Antibody Fv variants against the tail terminator

The starting design was an antibody Fv directed at the tail terminator protein. All structures and binding outcomes here were computed, not measured.

Target sequence: MSYTTDIVEGLAELLDEQGLGTYGPPDEPYPSDGTAIVIGFMPAAPDPVICLTPYPVEDTGGTDAITAVQVRMRAGRDPRKVYALADAVLSLLHGREHFRLRGVPVALMWRQSEAQLGLDSTGRMEMSANYYARTTRPGPNAYE

Starting design: VH: EVTLKESGPALVKPTQTLTLTCTFSGFSLSTDGNILGWIRQPPGKALEWLANIWWNDIKVYNPSLKNRLTISKDTSKNQVVLTMTNMDPVDTATYYCARYRMGKDAVWGQGTMVTVSS VL: DIQMTQSPSSLSASVGDRVTITCLASEDIFRALAWYQQKPGKAPKLLIYAASILESGVPSRFSGSGSGTDYTLTISSLQPEDFATYYCQQLWGASFTFGGGTKVEIK

Numbering is sequential along each chain, and binder residues are labelled heavy or light. In the starting model, heavy Trp54, Trp55 and Met102 gathered around target Tyr55, and heavy Ile58 lay against target Pro56 and Val57. Hydrogen bonds joined heavy Asp32 to target Asn130 and the heavy Met102 backbone to target Arg72. Heavy Lys104 formed a salt bridge with target Glu126, close to the like charge of Arg72. Light Phe30 covered target Thr5, Glu9 and Ile39, light Trp92 met target Val8, Ile39 and Pro54, and light Arg31 and Ala50 rested on target Phe41.

Trial 1 assessed light Ala94→Phe, and the variant was predicted to bind more strongly than the start. Alanine had made no steady contact, whereas the ring reached target Pro54, Tyr55 and Pro56, a largely nonpolar stretch that plausibly suited it. Heavy Trp54 and Asn56 also gained contacts there, although light Trp92 left target Val8. This variant became the working design.

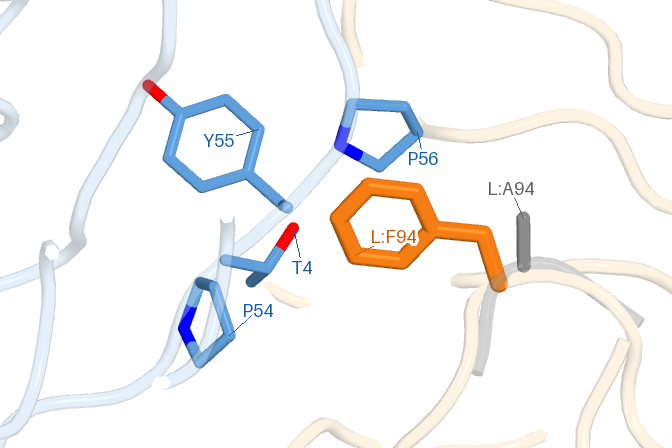
Light Ala94→Phe, with the old side chain gray, the new one orange, and target Thr4, Pro54, Tyr55 and Pro56 blue. Here and below, any dashes link polar atoms that lie close in one sampled model; the text counts only contacts that most of the models share.

Trial 2 was heavy Gly103→Ile, and its predicted effect was strongly unfavorable for binding. Glycine had grazed target Gly40 and Phe41, and isoleucine only grazed Phe41 and Arg72. The hydrogen bonds from the heavy Met102 backbone to target Arg72 and from heavy Asp32 to target Ser128 disappeared. The branched side chain may have shifted CDR-H3 without adding useful packing.

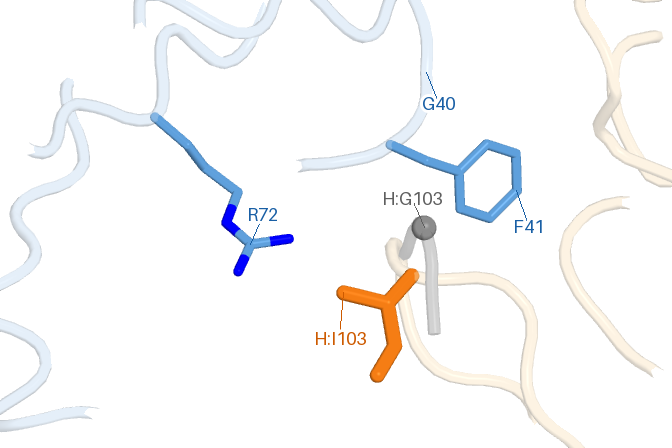
Heavy Gly103→Ile beside target Gly40, Phe41 and Arg72.

Trial 3 introduced heavy Asp32→Tyr; relative to the working design, predicted binding deteriorated sharply. Aspartate had hydrogen-bonded to target Ser128 and Asn130. Tyrosine bonded to target Gln70 and Asn130 and leaned on Tyr55, but heavy Met102 again lost its backbone bond, and heavy Asn56 came off target Tyr55. Accommodating the ring apparently cost more than its contacts returned.

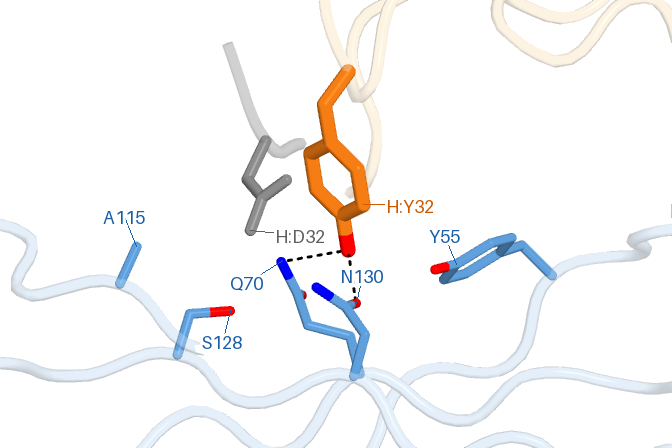
Heavy Asp32→Tyr with target Tyr55, Gln70, Ser128 and Asn130.

With light Phe30→Tyr in trial 4, predicted binding suffered. The ring stayed on target Thr5, Glu9 and Ile39 and added a hydrogen bond to Glu9. Elsewhere, light Trp92 regained target Val8 and heavy Asn56 left target Tyr55. These contacts did not clearly explain the decline.

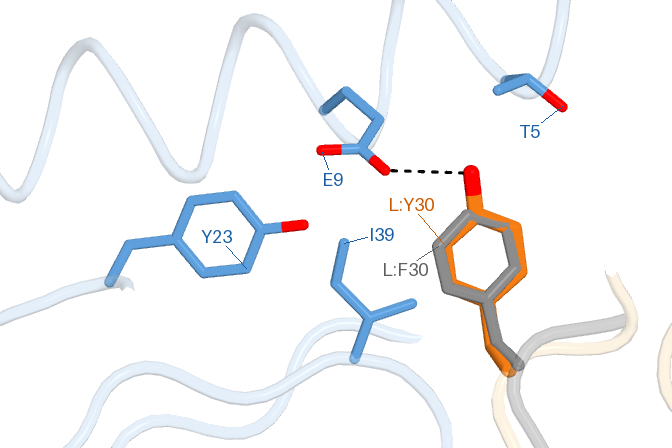
Light Phe30→Tyr near target Thr5, Glu9, Tyr23 and Ile39.

Trial 5, combining heavy Asn56→Tyr, light Phe30→Pro and light Arg31→Asp, was a large predicted regression from the working design. The asparagine had touched target Tyr55 and bonded to the Pro56 backbone, the phenylalanine had covered the target helix, and the arginine had brushed target Phe41. The variant could not be placed reliably, so its contacts were unknown and no single edit could be blamed.

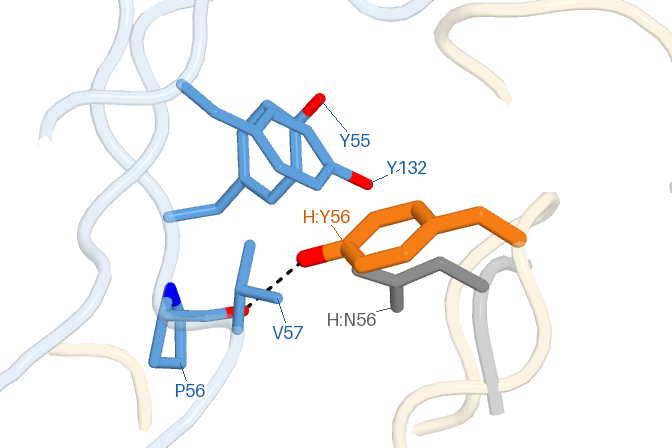
Heavy Asn56→Tyr with target Tyr55, Pro56, Val57 and Tyr132.

Trial 6 assessed heavy Met102→Gly, light Glu27→Lys and light Phe30→Gly, and the variant was predicted to bind far less strongly than the working design. Its placement was uncertain. The glycines removed side chains that had lain on target Thr53, Tyr55 and Gln70 and on Thr5, Glu9 and Ile39, while the glutamate had only skimmed target Ser2. Lost packing was a plausible cause, though the edits were not separated.

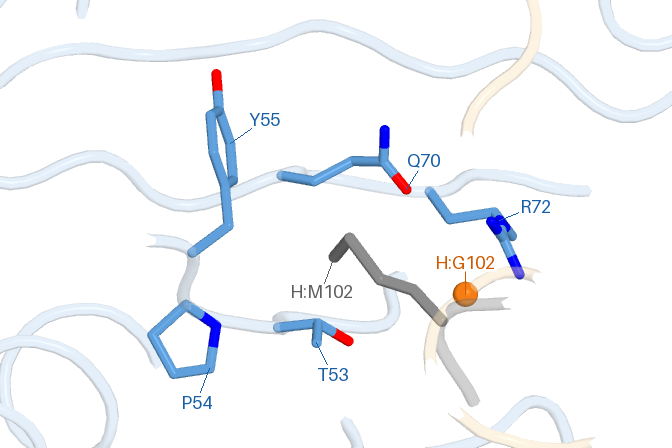
Heavy Met102→Gly, laid onto the earlier design's pose, with target Thr53, Tyr55, Gln70 and Arg72.

Trial 7 was light Trp92→Val, and its computed effect was unfavorable for binding. Tryptophan had spanned target Ile39 and Pro54, but valine reached only Pro54. Light Phe94 also lost target Pro54, and the CDR-H2 contacts rearranged. Valine was probably too small to bridge this nonpolar patch.

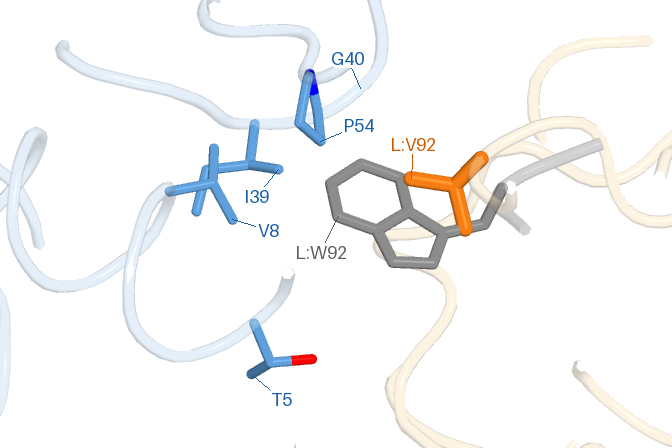
Light Trp92→Val beside target Val8, Ile39 and Pro54.

Trial 8 introduced heavy Gly103→Phe; against the working design, predicted binding fell steeply. Glycine had sat at the edge of target Gly40 and Phe41, and no dependable arrangement emerged with the ring in its place. Together with the isoleucine result, this suggested that the loop needed glycine's small size or backbone freedom.

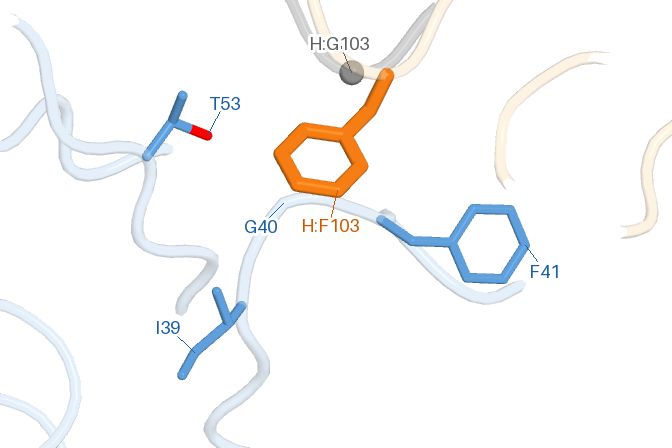
Heavy Gly103→Phe with target Ile39, Gly40, Phe41 and Thr53.

With light Ala32→Leu in trial 9, predicted binding improved. Alanine had lacked a lasting contact, while leucine reached target Gly40, where the absence of a side chain presumably let it settle against the backbone. Light Ile53 also met target Phe41, and light Trp92 recovered target Val8. The edit joined light Phe94 in the working design.

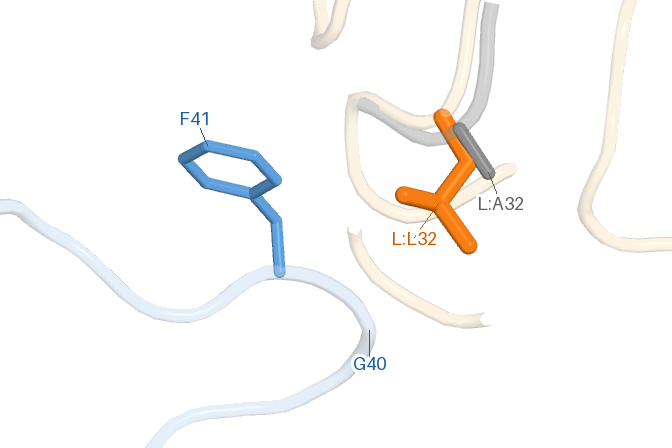
Light Ala32→Leu next to target Gly40 and Phe41.

Trial 10, heavy Asp32→Lys, was a predicted regression from the working design. A hydrogen bond to target Asn130 gave way to one with Ser113. Heavy Lys104 also came near the like charge of target Arg72, and heavy Ile58 left target Glu58. The long, positive side chain seemed a poorer fit for this polar site than aspartate.

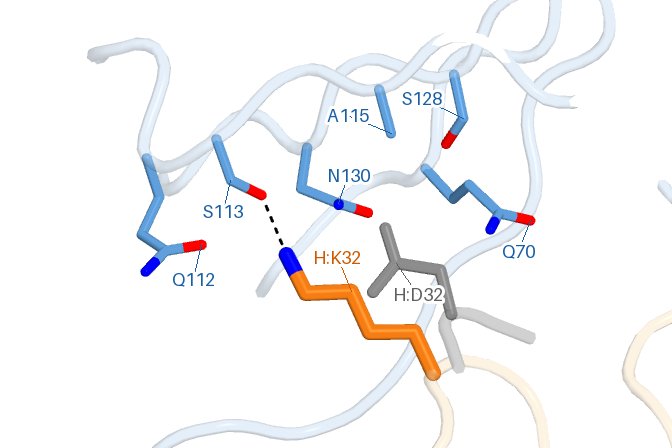
Heavy Asp32→Lys with target Gln70, Ser113, Ser128 and Asn130.

Trial 11 assessed heavy Trp54→Phe, heavy Ile58→Asn and light Trp92→Ser, and the variant was expected to bind much more weakly than the working design. The original heavy residues had between them covered target Pro56, Val57 and Glu58, and the light tryptophan had covered target Val8, Ile39 and Pro54. No trustworthy model of the new contacts emerged, but removing nonpolar surface from both chains may have undermined the interface.

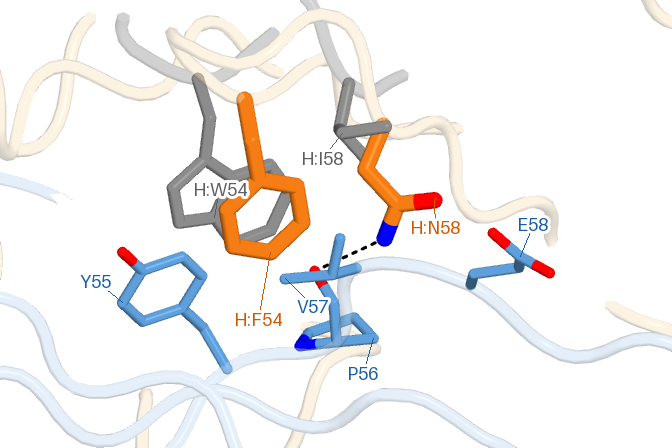
Heavy Ile58→Asn and Trp54→Phe with target Tyr55, Pro56, Val57 and Glu58.

Trial 12 was heavy Trp55→Phe, and its predicted effect was about neutral for binding. Either ring rested on target Tyr55, suggesting that the smaller aromatic was enough, although heavy Ile58 lost target Glu58. The working design kept tryptophan.

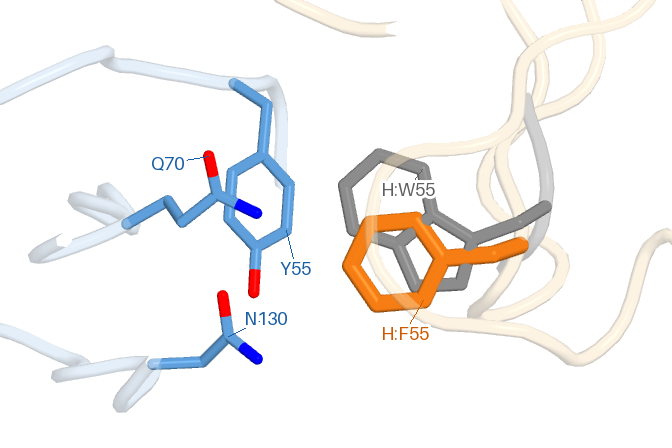
Heavy Trp55→Phe beside target Tyr55, Gln70 and Asn130.

Trial 13 introduced heavy Ile58→Gly, light Phe30→Tyr and light Phe94→Asp; relative to the working design, predicted binding improved. Glycine gave up most of isoleucine's contact with target Pro56, Val57 and Glu58, while heavy Val60 moved onto Pro56. Tyrosine lost target Thr5, kept Glu9 and Ile39, and hydrogen-bonded to Glu9. Aspartate retained only target Pro56 from the ring's former patch, and light Arg31 settled on target Phe41.

The interface may have reseated as a whole, but no edit could be credited individually, and the tyrosine alone had fared worse in an earlier background. All three edits passed into the working design.

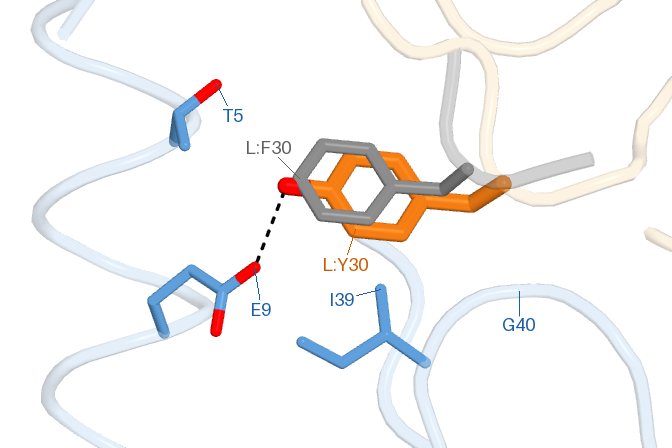
Light Phe30→Tyr with target Thr5, Glu9, Ile39 and Gly40.

With heavy Asp32→Ile in trial 14, modelled binding suffered. Aspartate had by then been hydrogen-bonded to target Gln70, Ser128 and Asn130 and had rested on Ala115. Isoleucine, whose side chain cannot form such bonds, only skimmed the area. As with tyrosine and lysine, the result pointed to a preference for a short hydrogen-bond acceptor.

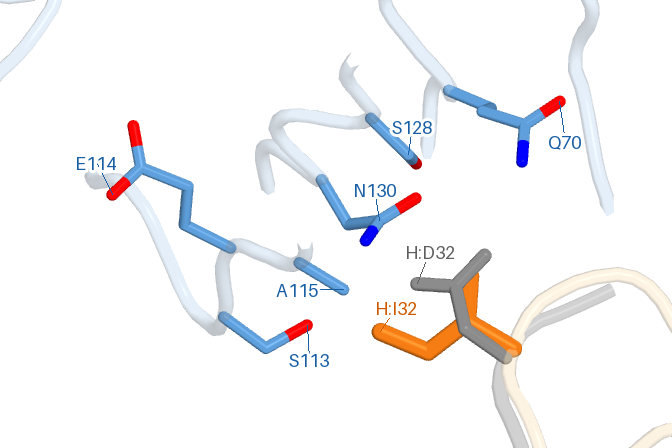
Heavy Asp32→Ile near target Gln70, Ala115, Ser128 and Asn130.

Trial 15, combining light Tyr30→Thr, Ala50→Leu and Trp92→Ile, was a large step back in predicted binding. It removed the rings that had covered target Val8, Glu9, Ile39 and Pro54 and enlarged a residue already touching target Phe41. The modelled complex was too uncertain to show whether lost packing or crowding was responsible.

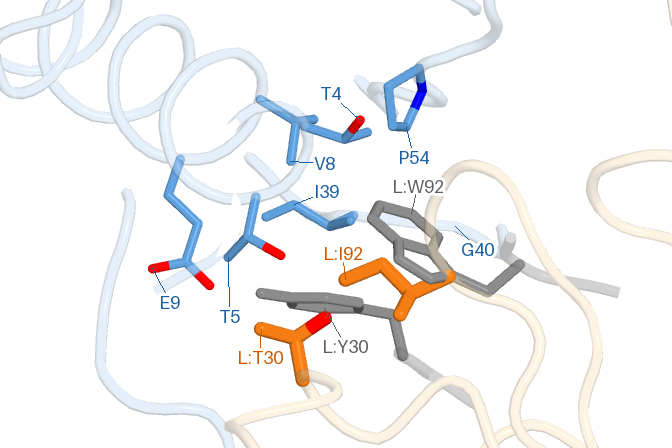
Light Tyr30→Thr and Trp92→Ile with target Val8, Glu9, Ile39 and Pro54.

Trial 16 assessed light Ile53→Met, and the variant was predicted to bind about as strongly as the working design. Both side chains lay against target Phe41, which seemed to accept either nonpolar shape. Isoleucine was retained.

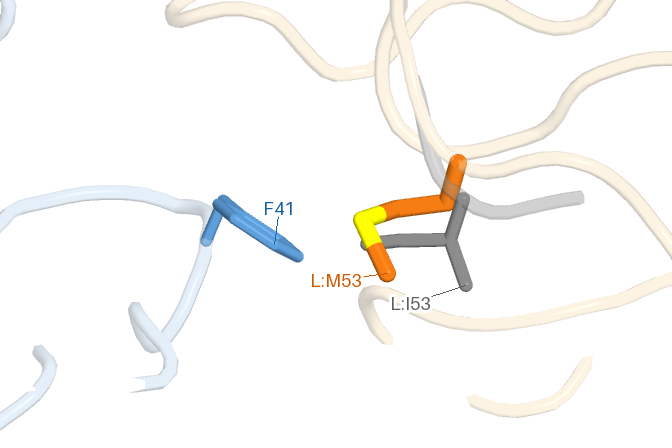
Light Ile53→Met beside target Phe41.

The best design overall was that of trial 13, which differed from the start by heavy Ile58→Gly and light Phe30→Tyr, Ala32→Leu and Ala94→Asp. It was predicted to bind far better than the start, with a confidently modelled interface.

Final design: VH: EVTLKESGPALVKPTQTLTLTCTFSGFSLSTDGNILGWIRQPPGKALEWLANIWWNDGKVYNPSLKNRLTISKDTSKNQVVLTMTNMDPVDTATYYCARYRMGKDAVWGQGTMVTVSS VL: DIQMTQSPSSLSASVGDRVTITCLASEDIYRLLAWYQQKPGKAPKLLIYAASILESGVPSRFSGSGSGTDYTLTISSLQPEDFATYYCQQLWGDSFTFGGGTKVEIK

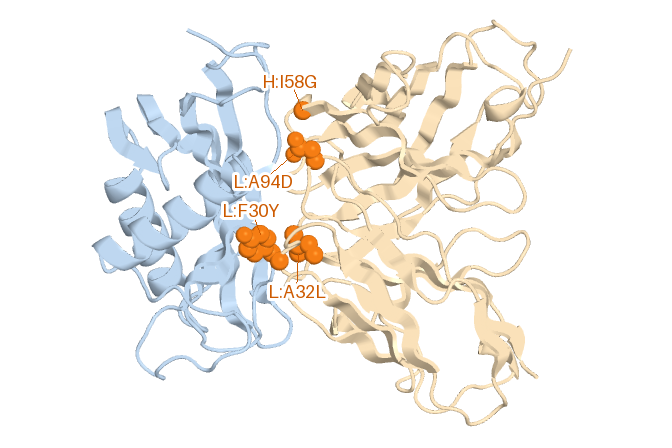
The whole final complex, with the target pale blue, the binder pale orange, and side chains that differ from the start as orange spheres.

The predictions favored a binder that surrounded target Tyr55 and Pro56 with heavy Trp54, Trp55, Asn56, Val60 and Met102, with phenylalanine serving about as well at heavy 55. Beside that packing, they preferred aspartate at heavy 32, facing target Gln70, Ser128 and Asn130, and glycine at heavy 103. The best model also kept the heavy Met102 backbone bond to target Arg72 and the heavy Lys104 salt bridge to target Glu126.

On the light chain, the predictions favored tryptophan at 92 across target Val8, Ile39 and Pro54, leucine at 32 against target Gly40, and either isoleucine or methionine at 53 on target Phe41. An aromatic at light 30 appeared useful, although it was only ever removed alongside other edits. Light Tyr30, light Asp94 and heavy Gly58 were supported only as a set. The predictions argued against bulk at heavy 103, against aromatic, positive or nonpolar replacements for heavy Asp32, and against shrinking light Trp92, whether alone or together with other packing residues.